Target: Pyridoxamine 5'-phosphate oxidase N-terminal domain-containing protein, from unclassified Chloroflexota (the sequence may be one domain of it).

Target sequence: MPDLTPVLALLAETRSLSLATLDPDGRPRATPLFFAFDDQACLFFLSERETQHCRNLSRDSSAAASLYPEVADWHEIRGLQIRGFASVVPASEREPALALYTTRFPFAGELGGIVSLSEIYCLHPTWVRLIDNRQGFGYKREWNLP

Starting binder sequence: SDSFFSFEDFSKSEKAKEVKELLRKMIEALKNGDDEKLQELLKELEDLLKNGNFSEDQEEEIREAAWMIILTFGGDN

The two are predicted to dock like this:
């Protein structure tokens, strides 16, 4: 397995991402979402099945994500670009995925209505690019994941 | 699981019950497309945060909860 430590560190610094999906006419759609993650950099988010991005994923699971922490100093600029496939987490895996999400966002578990009205999705990354100026201006690293 | 998130110790207080009730009503307003009600609820939440003597961490968590609700249930705006 590739060493994802720098990717996981950046995921831990950020709480939302922009998800790209494909509308029926082939045009891109970008949707902001809060996310949790596991140690393989799979990204979990809650959404209602009838939203457009979820309908897009049901038709074509191809997806991308972009995320970055807010920084004030040019030397601190860093972020991730991710491509992969997103789909509903299977029923047998739902409980562990929700646990990751509600550990990160306890109010989602405490407030009736968020979890019960939503499905949990997973974006499985197949390609990740890290940009990280802390390691030198323009530093970049890429992963291809099975 | 107990991050502090403060929701566990806080969640039984009368203030937490008010916050939770406002957030639940926001979900309902968003699902019904009732923009006027949502605006009223956001103003009530803002007033509650100003007057509620919450810690900075509690306020941040409540604002994040509100934002998550809007993103999750406001449709694919």
């Amino acid at each position: 397995m590739p060493d994802l430590t720098p990717v996981l560190a950046l995921l831990a610094e950020t709480r939302s991402l922009s998800l790209a999906t494909l509308d029926p006419d082939g045009r891109p759609r970008a949707t902001p979402l809060f996310f949790a993650f596991d140690d393989q950099a799979c990204l979990f988010f809650l959404s209602e099945r009838e939203t457009q991005h979820c309908r897009n994923l049901s038709r074509d699971s191809s997806a991308a994500a972009s995320l970055y922490p807010e920084v004030a100093d040019w030397h601190e600029i860093r972020g991730l670009q991710i491509r992969g496939f997103a789909s509903v987490v299977p029923a047998s895996e739902r409980e562990p995925a929700l646990a990751l999400y509600t550990t990160r966002f306890p109010f989602a578990g405490e407030l009736g209505g968020i979890v019960s009205l939503s499905e949990i999705y997973c974006l499985h990354p197949t390609w990740v690019r890290l940009i990280d100026n802390r390691q030198g201006f323009g530093y970049k690293r890429e992963w291809n994941l099975p | 699981s107990d991050s502090f998130f403060s929701f566990e110790d806080f969640s039984k207080s009368e203030k937490a019950k008010e916050v939770k009730e406002l957030l639940r009503k926001m979900i309902e307003a968003l699902k019904n497309g009732d923009d006027e009600k949502l605006q009223e609820l956001l103003k009530e939440l803002e007033d509650l945060l100003k007057n509620g003597n919450f810690s900075e961490d509690q306020e941040e968590e409540i604002r994040e909860a509100a934002w998550m609700i809007i993103l999750t249930f406001g449709g694919d705006n």

All structures and all effects on binding described here are computed by a structure prediction model; none has been measured in a laboratory.

## Step 1: positions 7, 20, 24 and 27

The first set of mutations, p.Phe7Lys + p.Lys20Arg + p.Arg24Lys + p.Ile27Glu, scores far below the starting design, which therefore remains the parent, the best design so far. In the parent, Phe7 on helix 1 packs against the target's Phe107 and Glu110. On helix 2, Lys20 and Arg24 lie against the target's Leu111, and Ile27 against its Gly113. Afterwards Lys7 and Lys24 hold no steady contact, and Arg20 only grazes Glu110. Glu27 does gain a hydrogen bond to the backbone of Gly113. Probably one polar contact cannot repay the lost nonpolar packing, though the four mutations are not separated.

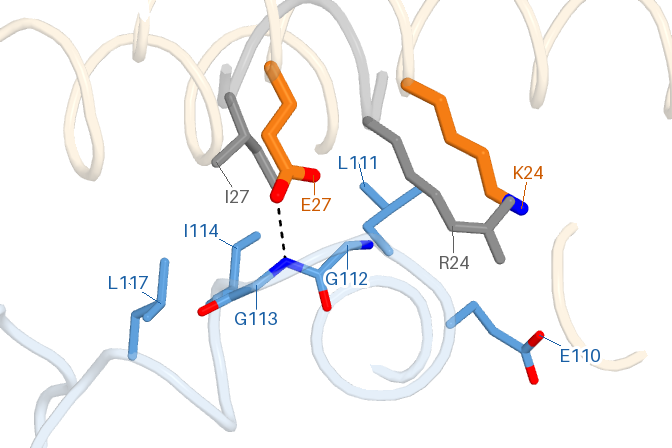
Close-up of p.Ile27Glu and p.Arg24Lys near target residues Leu111, Gly112 and Gly113, with the old side chains in gray, the new ones in orange and the target's residues in blue. Dashes in these pictures mark polar contacts in a single prediction; some don't hold up in repeat predictions, and the text doesn't count them.

## Step 2: positions 64, 73 and 76

p.Glu64Met + p.Phe73Trp + p.Asp76Pro is predicted to weaken binding by a large margin, and the parent stays. All three positions lie toward the binder's C-terminal end. Glu64, on helix 4, forms a salt bridge with the target's Arg15 and packs on its Phe34, Phe105 and Phe107. Phe73 sits on target residues Glu48, Ile114 and Leu117. Asp76, in the final loop, pairs with Arg29 and hydrogen-bonds to Thr31 and His53 of the target. The mutant is not placed reliably, so its new contacts cannot be read. One likely factor is charge: neither methionine nor proline can replace the lost acids opposite two arginines.

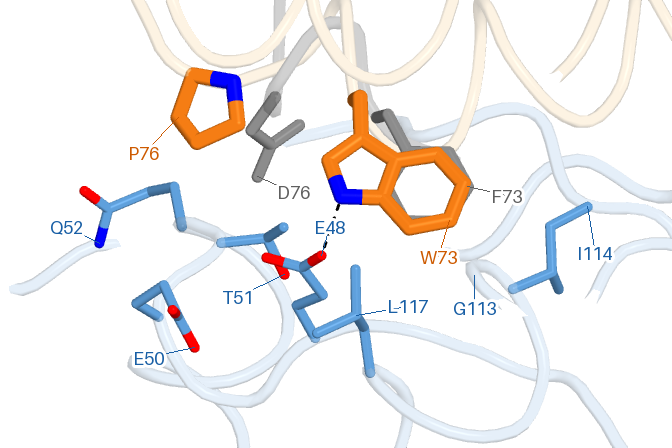
Close-up of p.Phe73Trp and p.Asp76Pro with target residues Glu48, Gln52, Ile114 and Leu117.

## Step 3: positions 7, 65, 69 and 73

With p.Phe7Val + p.Ala65Tyr + p.Ile69Val + p.Phe73His, the design again falls far below the parent, which is kept. Before the change, Phe7 and Ala65 both pack on the target's Phe107, while Ile69 and Phe73 share its Ile114. The model gives no trustworthy placement for the mutant, so the replacement contacts remain unknown. Swapping Phe73 for the more polar histidine may suit the nonpolar Ile114 and Leu117 poorly, but this set cannot isolate that effect.

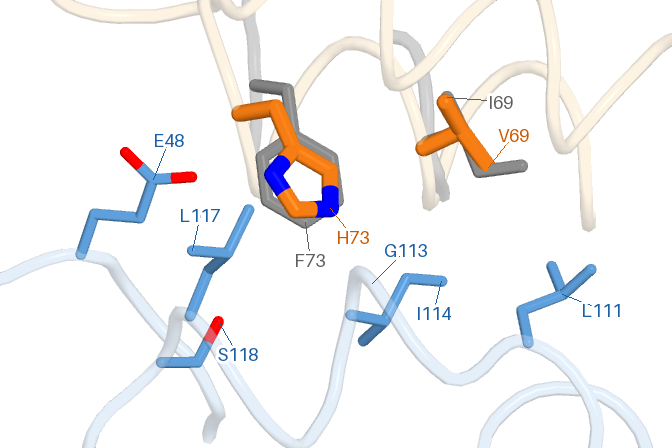
Close-up of p.Phe73His and p.Ile69Val with target residues Glu48, Ile114 and Leu117.

## Step 4: positions 24, 31 and 68

p.Arg24His + p.Lys31His + p.Met68Tyr scores below the parent, so none of it is carried forward. His24 trades packing on the target's Leu111 for contact with Gly112, including a hydrogen bond to that residue's backbone. His31 still packs on Leu117, but a hydrogen bond to Glu48 replaces the salt bridge made by Lys31. Tyr68 keeps the target's Phe34, Tyr101 and Phe107, gains Ile114 and a hydrogen bond to Tyr101, and loses Phe105. The weaker charge pairing at Glu48 may contribute, since histidine is often neutral.

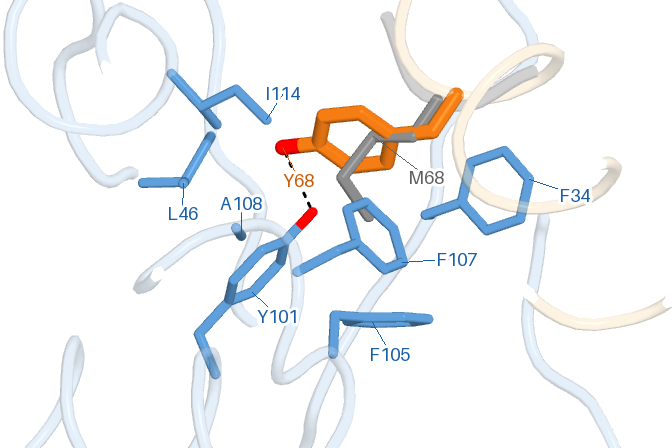
Close-up of p.Met68Tyr with target residues Phe34, Tyr101, Phe107 and Ile114.

## Step 5: positions 68, 73 and 76

The combination p.Met68Phe + p.Phe73Trp + p.Asp76Gln is predicted to weaken binding greatly; the parent is unchanged. Phe68 retains most of methionine's contacts, exchanging the target's Phe105 for Ile114. Trp73 hydrogen-bonds to Glu48 and still packs on Ile114, but leaves Leu117. Gln76 touches Thr31 and hydrogen-bonds to the backbone of Pro32, yet the salt bridge with Arg29 is gone. Helix 2 also loses contacts through Arg24, Ile27 and Lys31. Glutamine's lack of charge is a plausible part of the loss.

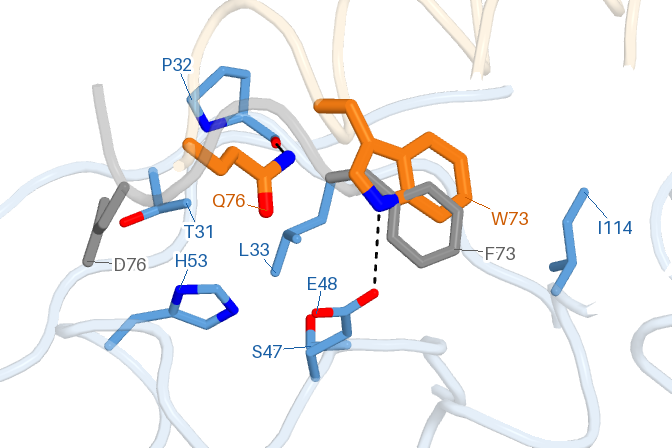
Close-up of p.Asp76Gln and p.Phe73Trp with target residues Thr31, Pro32, Glu48 and Ile114.

## Step 6: positions 23, 64 and 76

p.Leu23Val + p.Glu64Lys + p.Asp76Trp lands far below the parent, which stays in place. In the parent, Leu23 packs on the target's Leu111, Glu64 pairs with Arg15, and Asp76 pairs with Arg29. No dependable pose comes back for the mutant. Lys64 would put a positive charge where the parent meets the positive Arg15, a likely source of repulsion, although the other two mutations may matter as much.

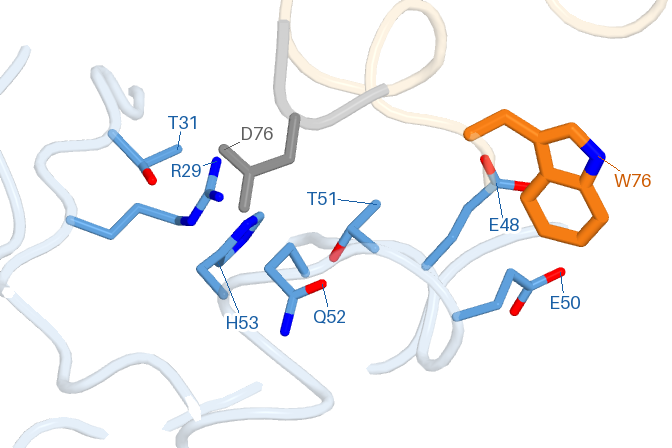
Close-up of p.Asp76Trp, with the variant laid onto the earlier design's pose, beside target residues Arg29, Thr31, Gln52 and His53.

## Step 7: positions 23, 69, 73 and 76

Here p.Leu23Gly + p.Ile69Val + p.Phe73Met + p.Asp76Ile scores far below the parent and is dropped. Gly23 only brushes the target's Leu111 and Gly112. Val69 keeps Ile114 and adds Leu111, whereas Met73 holds on to Glu48 alone. Ile76 has no steady contact, so the whole Asp76 network disappears; Lys31 also loses its salt bridge with Glu48. New packing by Phe7, Phe10 and Ile27 does not compensate. An uncharged, nonpolar isoleucine is probably a poor partner for Arg29.

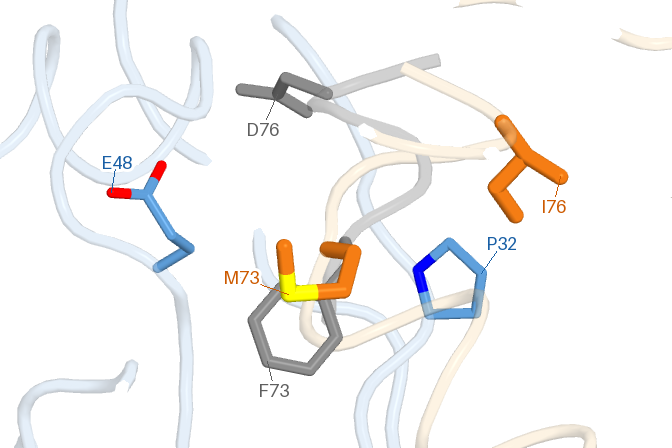
Close-up of p.Asp76Ile and p.Phe73Met, with the old binder laid onto the new pose, beside target residues Pro32 and Glu48.

## Step 8: positions 1, 27, 64 and 68

p.Ser1Thr + p.Ile27Tyr + p.Glu64Trp + p.Met68Trp is predicted to weaken binding, and the parent is retained. Position 1 has no steady contact in either version. Tyr27 reaches the target's Glu48, Ile114 and Leu117, and Trp68 spreads across more residues than methionine did, with a hydrogen bond to Tyr101. Trp64 still packs on Arg15, Phe34 and Phe107 but cannot form the salt bridge. That lost charge pair may outweigh the added aromatic contact. Lys31, Ile69 and Phe73 each lose some packing too.

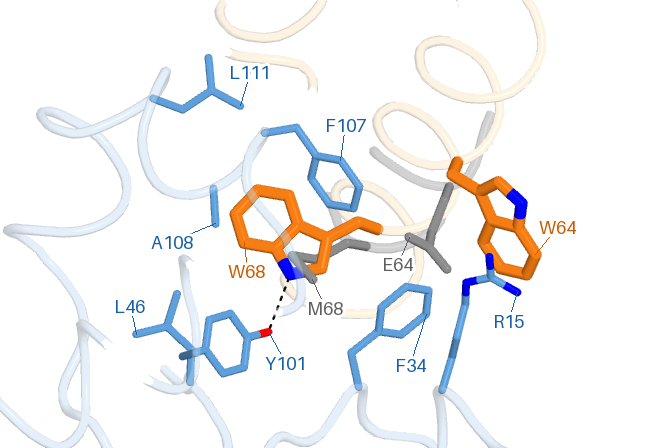
Close-up of p.Met68Trp and p.Glu64Trp with target residues Arg15, Phe34, Tyr101 and Phe107.

## Step 9: positions 24, 64, 75 and 76

p.Arg24Asn + p.Glu64Val + p.Gly75Asn + p.Asp76Asn falls far below the parent, which continues unchanged. Asn24 has only light contact with the target's Leu111, Gly112 and Gly113. Val64 keeps packing on Arg15, Phe34 and Phe105 without the salt bridge, although the binder's Glu60 now pairs with Arg15. Position 75 lacks steady contact before and after. Asn76 loses every contact Asp76 had. Asparagine is similar in size to aspartate but uncharged, so the missing charge is a reasonable suspect.

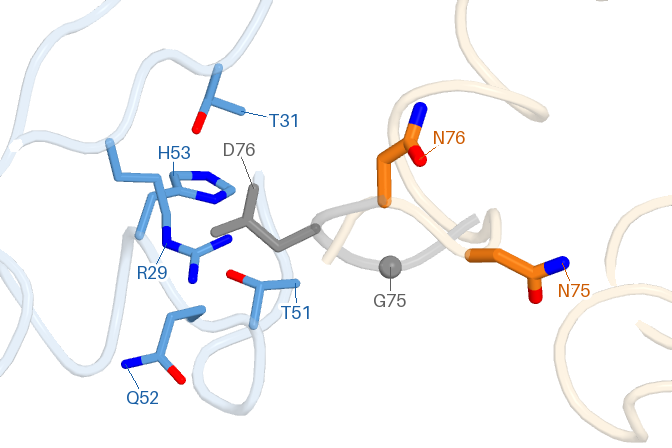
Close-up of p.Asp76Asn and p.Gly75Asn with target residues Arg29, Thr31, Gln52 and His53.

## Step 10: positions 24, 52 and 61

p.Arg24Glu + p.Gly52Ala + p.Glu61Gln scores below the parent and is not kept. Glu24 still packs on the target's Leu111 and adds a hydrogen bond to the backbone of Gly112. Position 52 touches nothing steadily in either version, and Gln61 gives up only a slight contact with Pro106 and Phe107. Ile27 even gains Ile114. The contacts do not explain the drop.

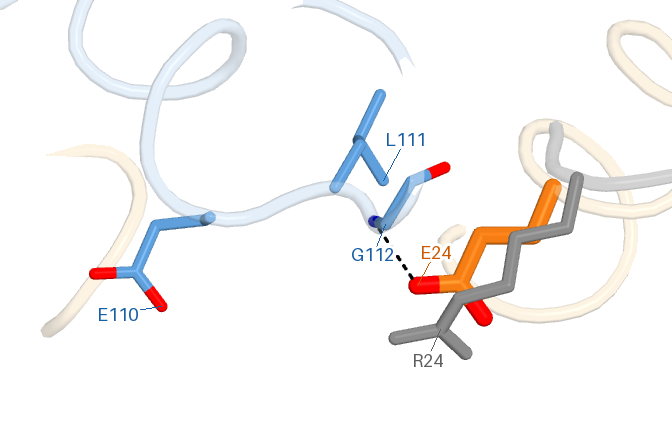
Close-up of p.Arg24Glu with target residues Glu110, Leu111 and Gly112.

## Step 11: positions 11, 24 and 67

p.Ser11Val + p.Arg24Glu + p.Trp67Gln scores above the parent; all three mutations are carried forward in the new parent. Ser11 barely meets the target's Glu110, while Val11 packs on Pro106, Phe107 and Glu110. Glu24 keeps Leu111 and hydrogen-bonds to the backbones of Gly112 and Gly113. Gln67 retains tryptophan's packing on Phe34. Around them, Phe10 and Ala16 settle on Phe107 and Lys12 pairs with Glu110, at the cost of contacts by Glu64 and Ile69. Nonpolar valine plausibly suits Pro106 and Phe107 better than serine, but the gain belongs to the set.

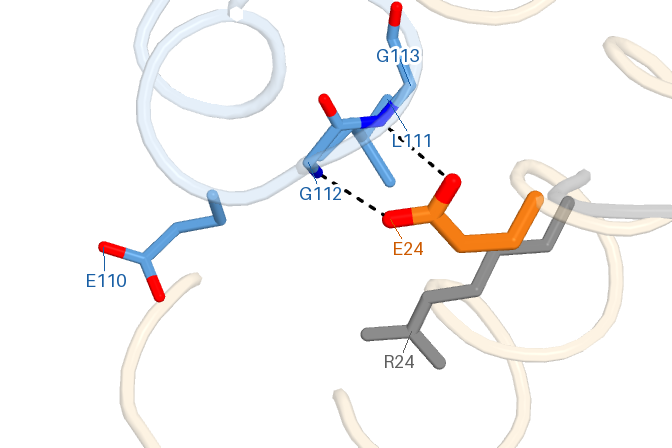
Close-up of p.Arg24Glu with target residues Leu111, Gly112 and Gly113.

## Step 12: positions 10, 23, 24 and 73

Against this new parent, p.Phe10Ser + p.Leu23Gln + p.Glu24Asp + p.Phe73His scores far lower and is discarded. Phe10 and Leu23 both pack on the target's Phe107, Leu23 and Glu24 on Leu111, and Phe73 on Glu48, Ile114 and Leu117. The mutant's pose is too uncertain to interpret. Three nonpolar side chains become polar at once, which probably undermines packing on a largely nonpolar surface.

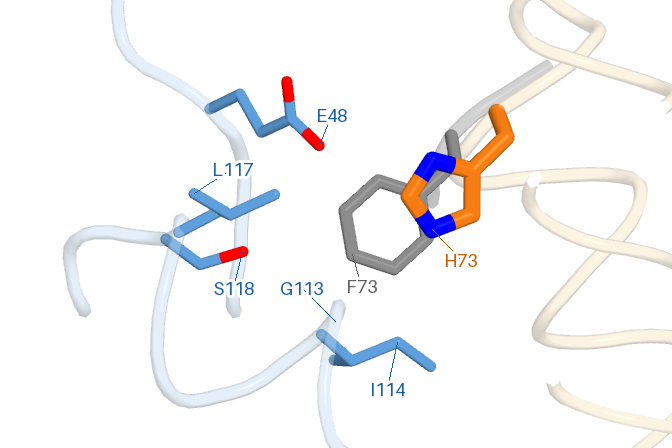
Close-up of p.Phe73His with target residues Glu48, Ile114 and Leu117.

## Step 13: positions 18, 31 and 61

p.Glu18Lys + p.Lys31Arg + p.Glu61Gln scores level with the parent, which is kept. Position 18 has no steady target contact with either residue. Arg31 reproduces lysine's salt bridge with the target's Glu48 and its packing on Leu117, as expected when one positive side chain replaces another. Gln61 rests more lightly on Phe107, and Glu24 loses its hydrogen bond to Gly113, with no visible net effect.

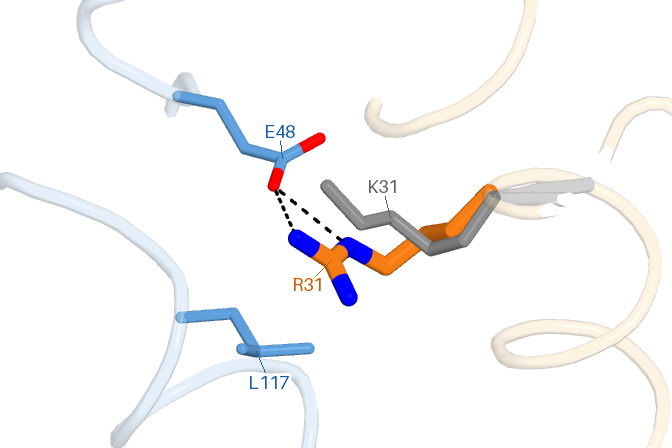
Close-up of p.Lys31Arg with target residues Glu48 and Leu117.

## Step 14: positions 19, 23, 24 and 61

p.Val19Trp + p.Leu23Met + p.Glu24Asp + p.Glu61Gln is predicted to weaken binding, so the parent stands. Trp19 adds the target's Leu111 to valine's contact with Phe107, while Met23 keeps Leu111 but leaves Phe107. Asp24 merely skims Gly112 and Gly113. Phe7, Glu64 and Met68 gain Phe107, yet Phe10 and Val11 lose it. Aspartate has glutamate's charge on a shorter side chain, which may explain its weaker contact, though not necessarily the whole result.

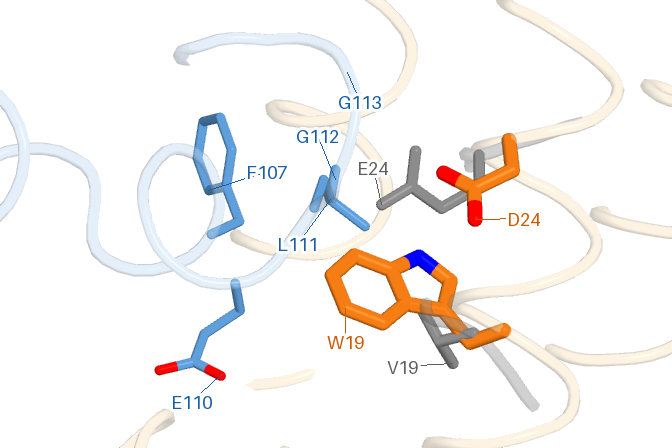
Close-up of p.Glu24Asp and p.Val19Trp with target residues Phe107, Leu111, Gly112 and Gly113.

## Step 15: positions 11, 23 and 68

p.Val11Ile + p.Leu23Tyr + p.Met68Trp scores far below the parent and is set aside. Ile11 keeps only the target's Glu110, and Tyr23 only Leu111. Trp68 gains Phe107 and a hydrogen bond to Tyr101, but Phe10, Ala16 and Val19 all lose Phe107. The binder's Glu8 also comes near Glu110, an unfavorable pairing of like charges. All three new side chains are larger, so crowding is a possible cause.

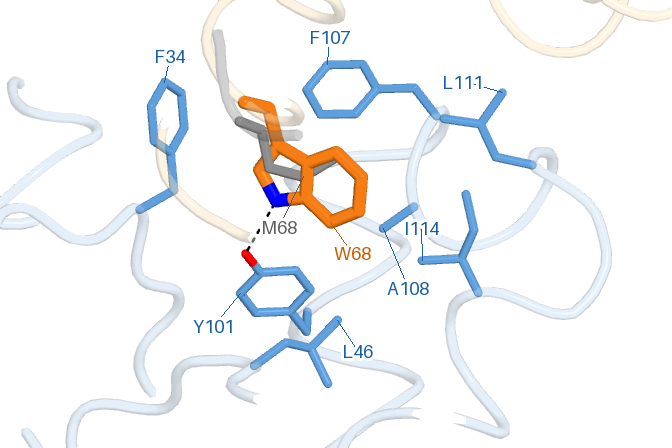
Close-up of p.Met68Trp with target residues Phe34, Tyr101, Phe107 and Ala108.

## Step 16: positions 18, 72, 74 and 75

p.Glu18Lys + p.Thr72Val + p.Gly74Lys + p.Gly75Pro scores above the parent, and all four mutations are carried forward. Lys18 and Lys74 make no steady contact, like the residues they replace. Thr72 hardly meets the target, whereas Val72 packs on Leu46, Ser47 and Ile114, with a backbone-to-backbone hydrogen bond to Glu48. Pro75 packs on Thr31 and Thr51. Asp76 loses its contacts with Thr31 and Gln52 but keeps the salt bridge with Arg29. Valine's nonpolar side chain probably suits Leu46 and Ile114, though the set does not isolate it.

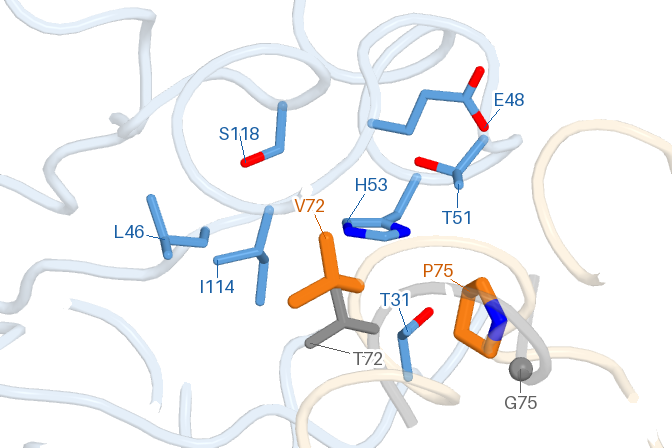
Close-up of p.Thr72Val and p.Gly75Pro with target residues Thr31, Leu46, Glu48, Thr51 and Ile114.

## The final design

The last parent is the best design overall, and its predicted binding is far stronger than that of the starting design.

Final binder sequence: SDSFFSFEDFVKSEKAKKVKELLEKMIEALKNGDDEKLQELLKELEDLLKNGNFSEDQEEEIREAAQMIILVFKPDN

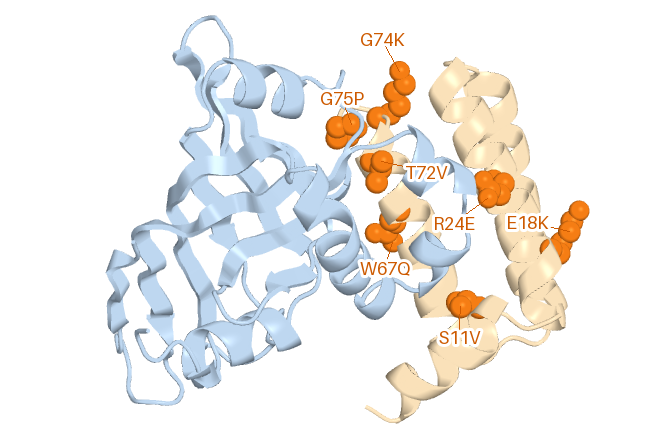
The whole final complex, with the target in pale blue, the binder in pale orange and the side chains that differ from the start shown as orange spheres.

## What this target wants from a binder

The predictions favor a nonpolar face on helices 1 and 2 against the target's Phe107 and Leu111, carried by Phe10, Val11, Ala16, Val19 and Leu23. Every replacement tried at position 23 belongs to a losing set. Lys12 and Lys20 complement the target's Glu110, and position 31 wants a positive charge for Glu48: lysine and arginine look interchangeable, while histidine appears only in a losing set. Glu24 can reach the Gly112 and Gly113 backbone, but its support is mixed, since it occurs in both a losing and a winning set.

On helix 4, the favored pattern is Glu64 facing Arg15, Met68 among Phe34, Ala108 and Ile114, Val72 on Leu46 and Ile114, and Phe73 on Ile114 and Leu117. Larger aromatics at 68 gain contacts yet never come with a better score. In the last loop, Asp76 answers Arg29, and every set that replaces it scores far lower; Pro75 beside it is promising but untested alone.

The predictions therefore advise against removing the acids at 64 and 76, putting polar groups into the nonpolar face, or judging a mutation by its number of contacts. Since nearly every result comes from a combination, these preferences are best tested one position at a time.